# Reading an antibody interface with a DUF4247 protein

## The starting design

Our target is a DUF4247 domain-containing protein from Streptosporangiaceae, possibly a single domain of it, and our binder is an antibody Fv.

Target sequence: MRRLAVCAALLTLVACGPSHEDLVLRSLPELERVARTIGPDASGKRTIAGIEFLDVYRFRDRVYFVTGEAVEGVDPFGYVWSPERPPAHEINGGAASTFEHLRGEWYSWSDFY

Starting design: VH: QVQLLESGAELARPGASVKLSCKASGYTSTDYVMQWVRQRPGQGLEWIGAIYAPDGLTRYSQKFKGKATLTADTSSSTASMQLSSLASEDSAVYYCARSSHGMTYWGQGTSVTVSS VL: DIQMTQSPSSLSASLGGKVTITCKANQDIHKKLAWYQHKPGKGPRLLIYYASKLQSGISSRFSGSGSGRDYSFSISNLEPEDAATYYCLQTFDGPGTFGGGTKLEIK

Predicted complex (target, then binder):
Amino acid sequence: MRRLAVCAALLTLVACGPSHEDLVLRSLPELERVARTIGPDASGKRTIAGIEFLDVYRFRDRVYFVTGEAVEGVDPFGYVWSPERPPAHEINGGAASTFEHLRGEWYSWSDFY
Amino acid sequence: QVQLLESGAELARPGASVKLSCKASGYTSTDYVMQWVRQRPGQGLEWIGAIYAPDGLTRYSQKFKGKATLTADTSSSTASMQLSSLASEDSAVYYCARSSHGMTYWGQGTSVTVSS
Amino acid sequence: DIQMTQSPSSLSASLGGKVTITCKANQDIHKKLAWYQHKPGKGPRLLIYYASKLQSGISSRFSGSGSGRDYSFSISNLEPEDAATYYCLQTFDGPGTFGGGTKLEIK
Repeated sequence: MRRLAVCAALLTLVACGPSHEDLVLRSLPELERVARTIGPDASGKRTIAGIEFLDVYRFRDRVYFVTGEAVEGVDPFGYVWSPERPPAHEINGGAASTFEHLRGEWYSWSDFY
Repeated sequence: QVQLLESGAELARPGASVKLSCKASGYTSTDYVMQWVRQRPGQGLEWIGAIYAPDGLTRYSQKFKGKATLTADTSSSTASMQLSSLASEDSAVYYCARSSHGMTYWGQGTSVTVSS
Repeated sequence: DIQMTQSPSSLSASLGGKVTITCKANQDIHKKLAWYQHKPGKGPRLLIYYASKLQSGISSRFSGSGSGRDYSFSISNLEPEDAATYYCLQTFDGPGTFGGGTKLEIK
């Protein structure tokens, strides 16, 4: 699974809790504050606003918030803060990066190897 | 089980072009990147380029821009690399490789020999 | 393109021993680094990915570590079949980039 899915309770449709994406969207101001502090050499696991990220790092003019891997150790996904321009669909290091706009300067992101 | 079968050895004259192919078989995901690597005699591995099969997006090493052209045909599960304006330094073994978290599946290699 | 400096270029070691090979990147590559074994007449073989994760089916005698710009690869309890050339590959930014390789000979 490239993203965390929205809960779908077959027995009680109104009992679904917020999706992981919903939690992230609610926390964007705090994630942005952290993103502004991420330097070019910073990386590593972080918990921000109660959300665990496997890695938070800067790549060019963007900051990546890695939430998971669709295949163990492969095809990472998560969210990207891209304040200067929309991120491009491109290959880096043998992975094709795809993005979907969420809100403001924030995108969901997946790499395909 | 994924297998990559590369086309046969090529003998070419300087200035010619050749097209190498790499056919995938077995279960594969629909969204993958095929990478190409070469080794010249007595030299190390060189990364050439990669292609994202679904839409043909490519990336080339700077050294191979204008030399290599990558294509993919998902209907036949075949990726191809055309090498143009061949010179003696292009004599090498050329590999295709597919990743799952590194280049996990490799073709057997295609020998290209450029001689006058 | 990111540059990878791999050292040493060659080394000899005895059966049962241990060797360590290093790769240094010219920028932080965030553990997006793999190690490959290559023997004449065969395609390369992936040993380690994401700097330290062992590929399925690979002996635990192979190990990797590192972060940032500095990465290490080790083979313990050397066996005759370990004679090969070993390469690092960064997969973080732009085109992939191999290190120059390390030829390992077993005495």

All structures and outcomes here come from computation, and none has been measured in an experiment. H: and L: mark the antibody's heavy and light chains, each numbered sequentially, and residues without a prefix belong to the target.

CDR-H2 lies along target H89 to N92, and CDR-L3 meets the adjoining loop at G93 while resting L:F92 against Y57 and F59. CDR-H1 and CDR-H3 reach F112 and Y113 at the end of the target chain. This design is our first reference, and each step mutates the reference, the best design so far.

## CDR-L3 and CDR-H2

Problem 1. Would L:G96->L, in CDR-L3, be expected to mature affinity?

Solution. No, predicted affinity stays flat. The glycine only grazes target G93, whereas leucine packs against G93 and G94. However, H:V33 and L:T91 lose their own packing on that loop, so the larger side chain seems to redistribute contact without a net benefit. We keep the glycine.

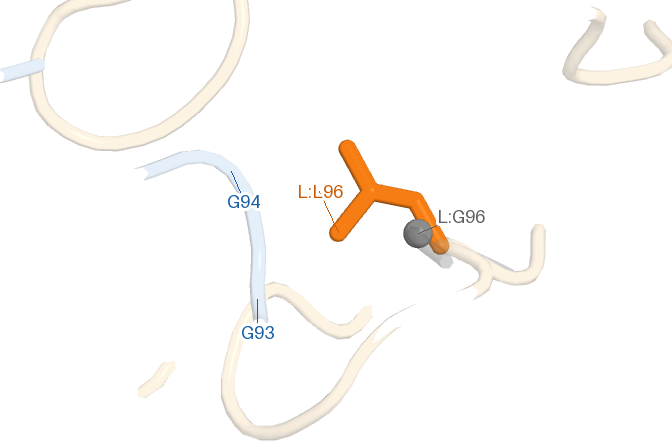
L:G96->L beside target G93 and G94, with the old side chain gray, the new one orange and target residues blue. Throughout, dashed lines are the polar contacts of just the one model drawn; the discussion ignores those that don't recur across predictions.

Problem 2. Is H:L57->M, in CDR-H2, predicted to be a gain-of-affinity substitution?

Solution. No, modelled affinity is about the same. Leucine lies against target H89, E90 and I91, and methionine covers these while also reaching A96. Either hydrophobic side chain appears adequate, and leucine stays.

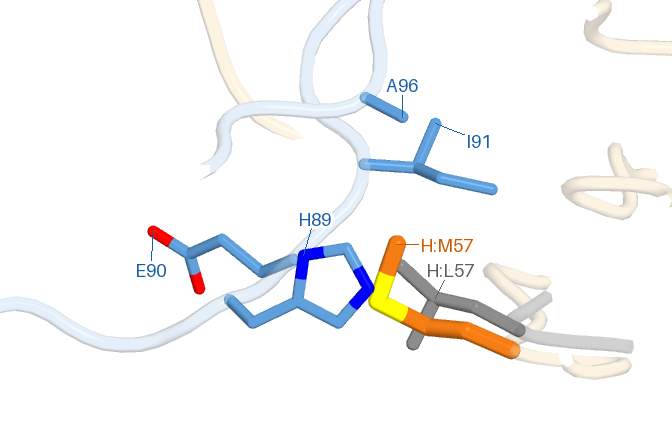
H:L57->M with target H89, E90, I91 and A96.

Problem 3. Is predicted binding preserved in the L:G94->M variant?

Solution. No, the prediction is weaker. This CDR-L3 glycine hydrogen-bonds through its backbone to target N92 and to the backbone of G93. Methionine loses those bonds and merely brushes I91 and N92, while H:R59 loses its bonds to E90 and I91. Such a close approach of backbones probably leaves little room for a large side chain, so we retain glycine.

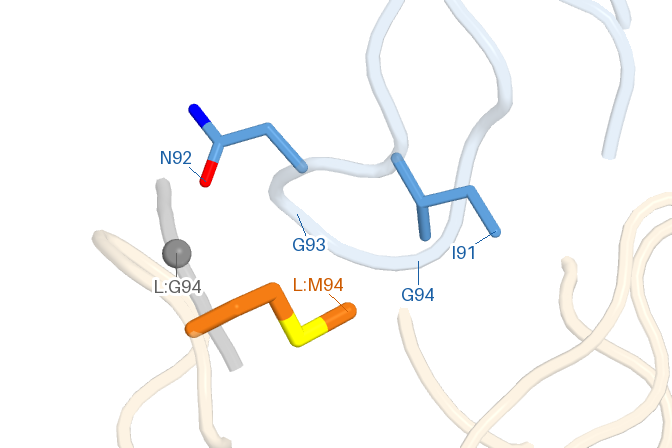
L:G94->M with target I91, N92, G93 and G94.

Problem 4. Would L:F92->L, also in CDR-L3, count as affinity-maturing in the prediction?

Solution. No, it erodes predicted affinity. Phenylalanine spans target Y57 and F59, but leucine reaches only F59. Contacts also shift elsewhere: L:K32 gains a salt bridge to D111, and H:V33 loses its packing on Y113. A broad ring likely suits this aromatic patch better, and the reference stands.

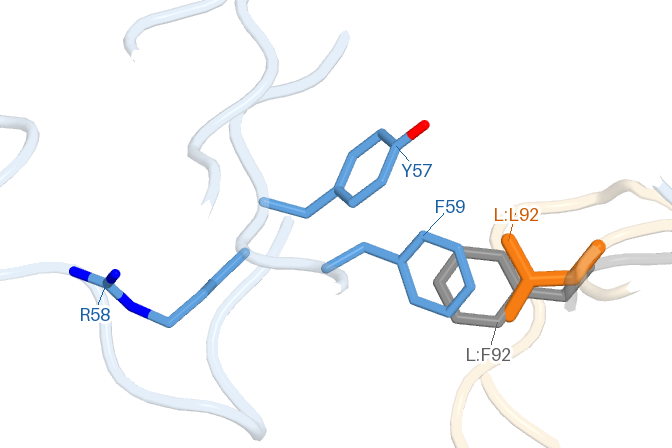
L:F92->L with target Y57, R58 and F59.

## The light framework and the heavy-chain loops

Problem 5. Should we expect a gain of affinity from the framework mutation L:Y49->F?

Solution. No, computed affinity hardly moves. Tyrosine only skims target E72 and G73, and phenylalanine has no consistent contact. The hydroxyl apparently contributes little in this pose, and the mutation is not adopted.

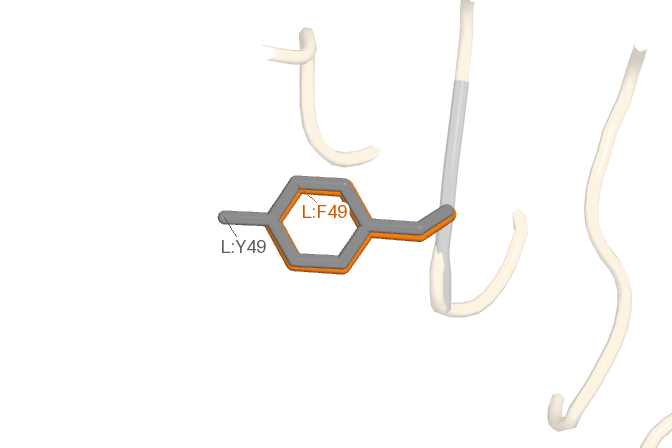
L:Y49->F, with the old binder laid onto the new pose and no target residue near enough to draw.

Problem 6. Does modelled binding survive H:R59->K in CDR-H2?

Solution. Yes, it is essentially preserved in the prediction. Lysine still packs on target I91 and hydrogen-bonds to its backbone. It gives up arginine's salt bridge to E90 and hydrogen bond to N92, but also escapes the nearby positive charge of R60. These effects may cancel, or the I91 contact may be what counts. With no gain, arginine remains.

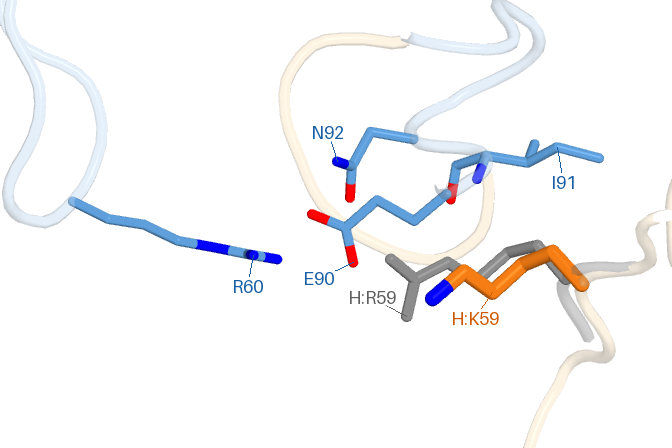
H:R59->K with target R60, E90, I91 and N92.

Problem 7. Would H:S99->R, in CDR-H3, be predicted to mature affinity?

Solution. No, predicted affinity holds level. Serine packs against target Y113, and arginine maintains that contact while extending to V74. There seems to be room for a long, flexible side chain, but no reward for it. We continue with serine.

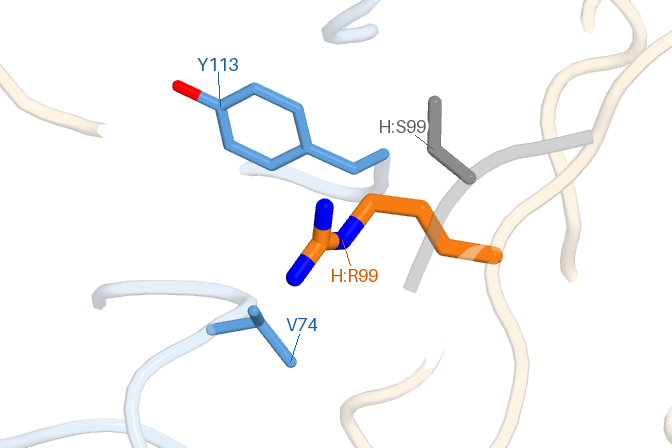
H:S99->R with target V74 and Y113.

Problem 8. Is H:I51->L, in CDR-H2, a gain-of-affinity substitution in the model?

Solution. No, expected affinity is much as before. Both isomers make only glancing contact with target I91, so moving the branch point presumably changes little that the target encounters. Isoleucine stays.

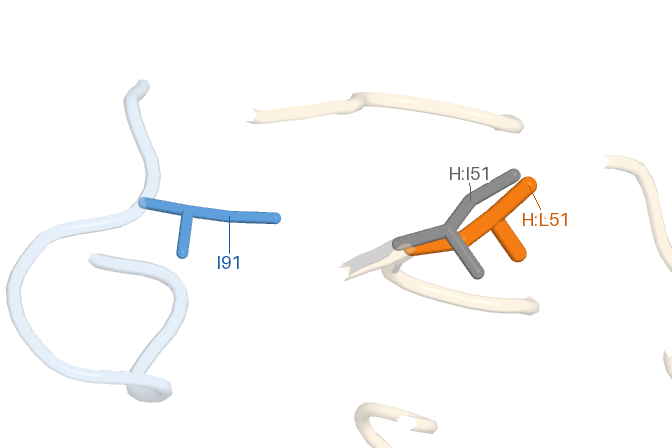
H:I51->L with target I91.

Problem 9. Is binding expected to be preserved with H:D31->N in CDR-H1?

Solution. Yes, predicted binding is essentially intact. Aspartate packs on target F112, while asparagine lightly touches F112 and Y113. The aspartate has no salt bridge to lose, which may be why its charge is dispensable. The reference is unchanged.

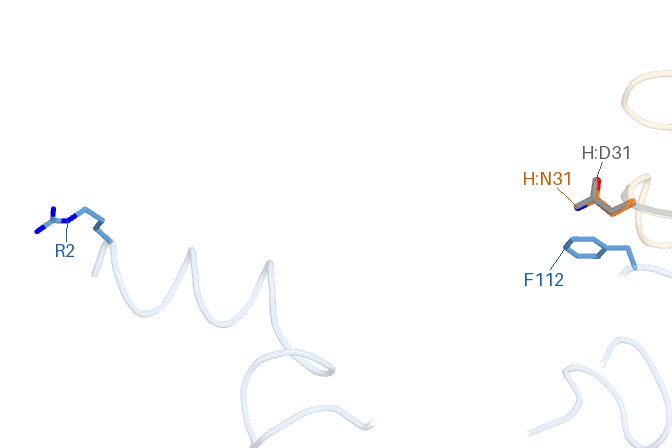
H:D31->N with target R2 and F112.

## CDR-L1, CDR-H2 and CDR-H3

Problem 10. Would L:K32->F, in CDR-L1, be expected to mature affinity?

Solution. Yes, it matures predicted affinity. Lysine grazes target Y57, and phenylalanine grazes F59. Elsewhere, H:R98 gains a hydrogen bond to the Y113 backbone, H:V33 packs on A95, and H:R59 leaves the like charge of R60, though it loses its bond to N92. A ring plausibly suits these aromatic surroundings, but its faint direct contact does not explain the gain. This variant becomes the reference.

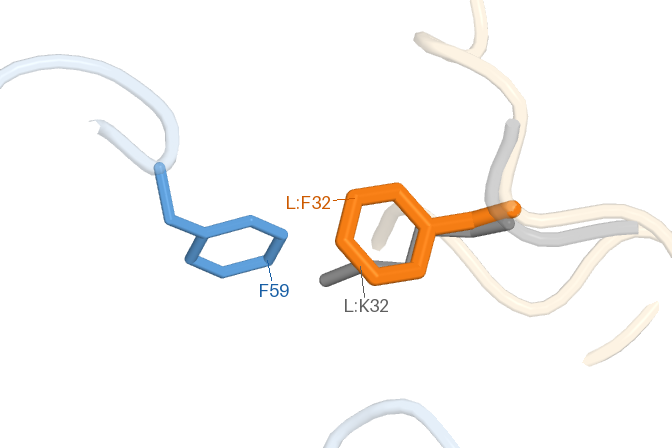
L:K32->F near target F59, with the old binder laid onto the new pose.

Problem 11. Is H:D55->S, in CDR-H2, predicted to raise affinity?

Solution. No, it reduces predicted affinity. Aspartate hydrogen-bonds to target H89, whereas the shorter serine finds no lasting partner. H:Y52 also loses H89, and H:V33 loses A95 and A96. The carboxylate may help seat the heavy chain in this pose, and we keep it.

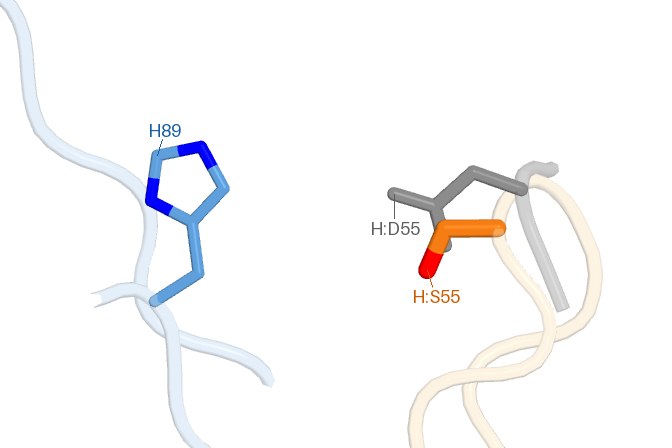
H:D55->S with target H89.

Problem 12. Is computed binding preserved in the CDR-L1 variant L:H30->S?

Solution. Yes, the prediction is about the same. In the current reference, histidine only brushes target P40 and D41, so there is probably little to lose when serine falls out of contact. Histidine is retained.

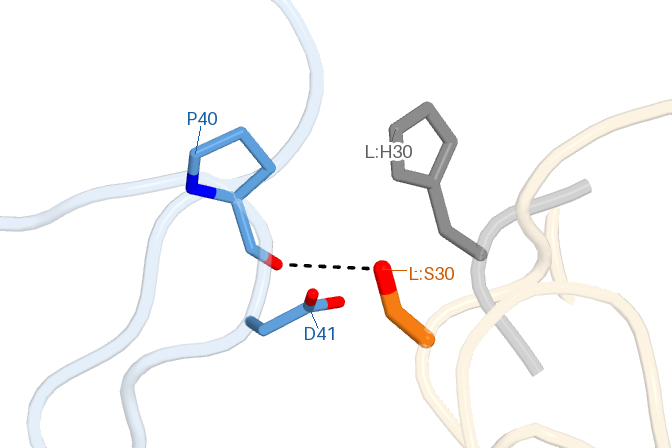
L:H30->S with target P40 and D41.

Problem 13. Would the model treat H:S99->N, in CDR-H3, as affinity-maturing?

Solution. No, predicted affinity falls. Serine's packing on target Y113 gives way to marginal contact with G94 and Y113, and a backbone bond gained between L:G94 and target G93 does not compensate. Recall that arginine, on the earlier reference, kept the Y113 packing and was tolerated. That suggests contact with Y113 matters more than size. Serine stays.

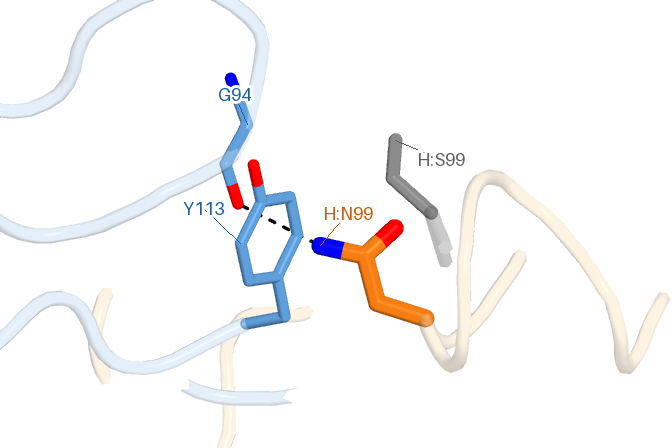
H:S99->N with target G94 and Y113.

Problem 14. Is H:M103->E, in CDR-H3, expected to be a gain-of-affinity substitution?

Solution. Yes, predicted affinity improves. Neither side chain steadily touches the target, but the pose shifts. H:W47 gains packing on target G93 and H:Y52 on T98, while H:Y52 and H:D55 both let go of H89. The effect is presumably indirect, perhaps through the shape of CDR-H3, and the contacts do not reveal why glutamate helps. This variant is the new reference.

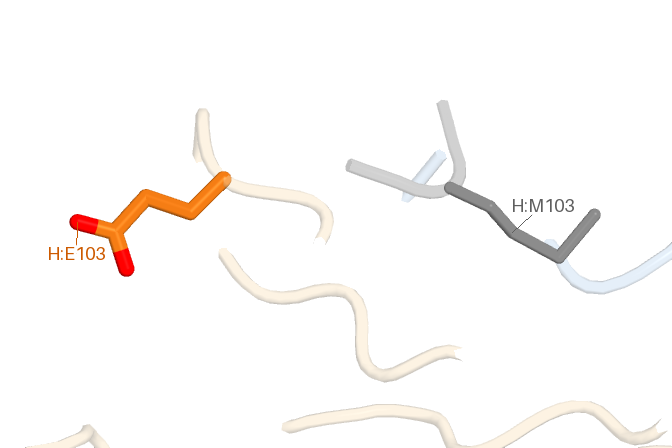
H:M103->E, with the old binder laid onto the new pose and no target residue close enough to show.

Problem 15. With H:E103 in place, is predicted binding preserved by the reversion L:F32->K?

Solution. No, modelled binding is reduced. In the shifted pose, phenylalanine packs against target F77 and W109. Lysine trades this for a salt bridge to D111, while L:Y50 loses V66 and H:T104 loses its bond to the Y113 backbone. Burying aromatic surface seems to be worth more here than an ion pair, and phenylalanine is kept.

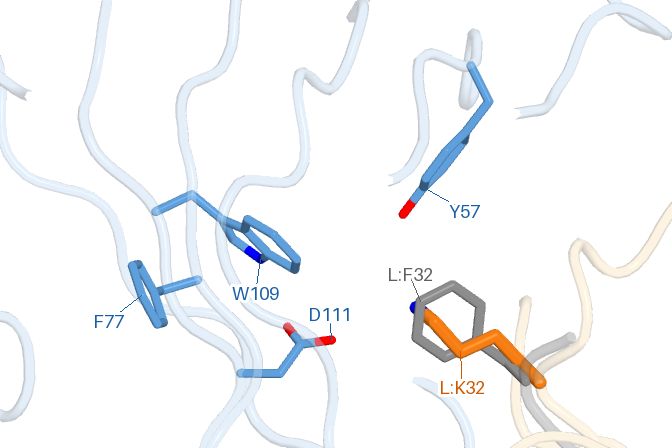
L:F32->K with target Y57, F77, W109 and D111.

## The final design

The best design overall carries L:K32->F/H:M103->E. It is predicted to bind far better than the starting design, and its interface is modelled with confidence.

Final design: VH: QVQLLESGAELARPGASVKLSCKASGYTSTDYVMQWVRQRPGQGLEWIGAIYAPDGLTRYSQKFKGKATLTADTSSSTASMQLSSLASEDSAVYYCARSSHGETYWGQGTSVTVSS VL: DIQMTQSPSSLSASLGGKVTITCKANQDIHKFLAWYQHKPGKGPRLLIYYASKLQSGISSRFSGSGSGRDYSFSISNLEPEDAATYYCLQTFDGPGTFGGGTKLEIK

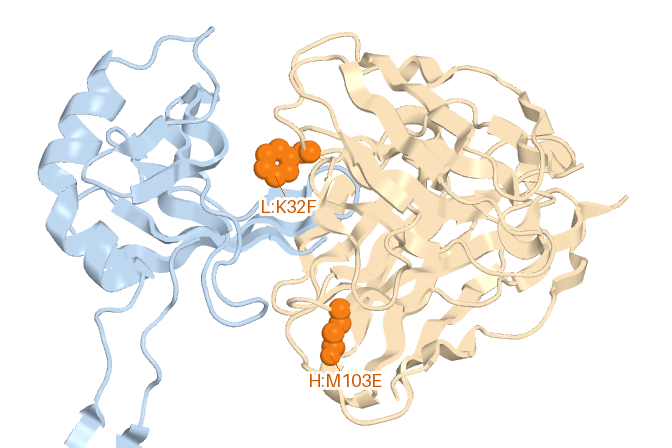
The whole final complex, with the target pale blue, the binder pale orange and the side chains that differ from the start as orange spheres.

## What this target wants

The predictions favor aromatic side chains against the target's aromatic strand residues: L:F92 on Y57 and F59, and L:F32 on F77 and W109. They also favor glycine at L:94, whose backbone meets target N92 and G93.

On the heavy chain, the modelled interface rests on H:L57 and H:R59 along I91, where methionine and lysine respectively also serve, and on H:Y52 against A96, T98 and F112. H:99 does best with a side chain that stays packed on Y113, as serine and arginine do. Glutamate is favored over methionine at H:103, apparently indirectly.

The predictions argue against bulk at L:94, leucine at L:92, lysine at L:32 and asparagine at H:99. Serine at H:55 is also disfavored, though only tested before the pose shifts. An added contact or salt bridge does not by itself promise better predicted binding, so judge each mutation by how the whole interface settles.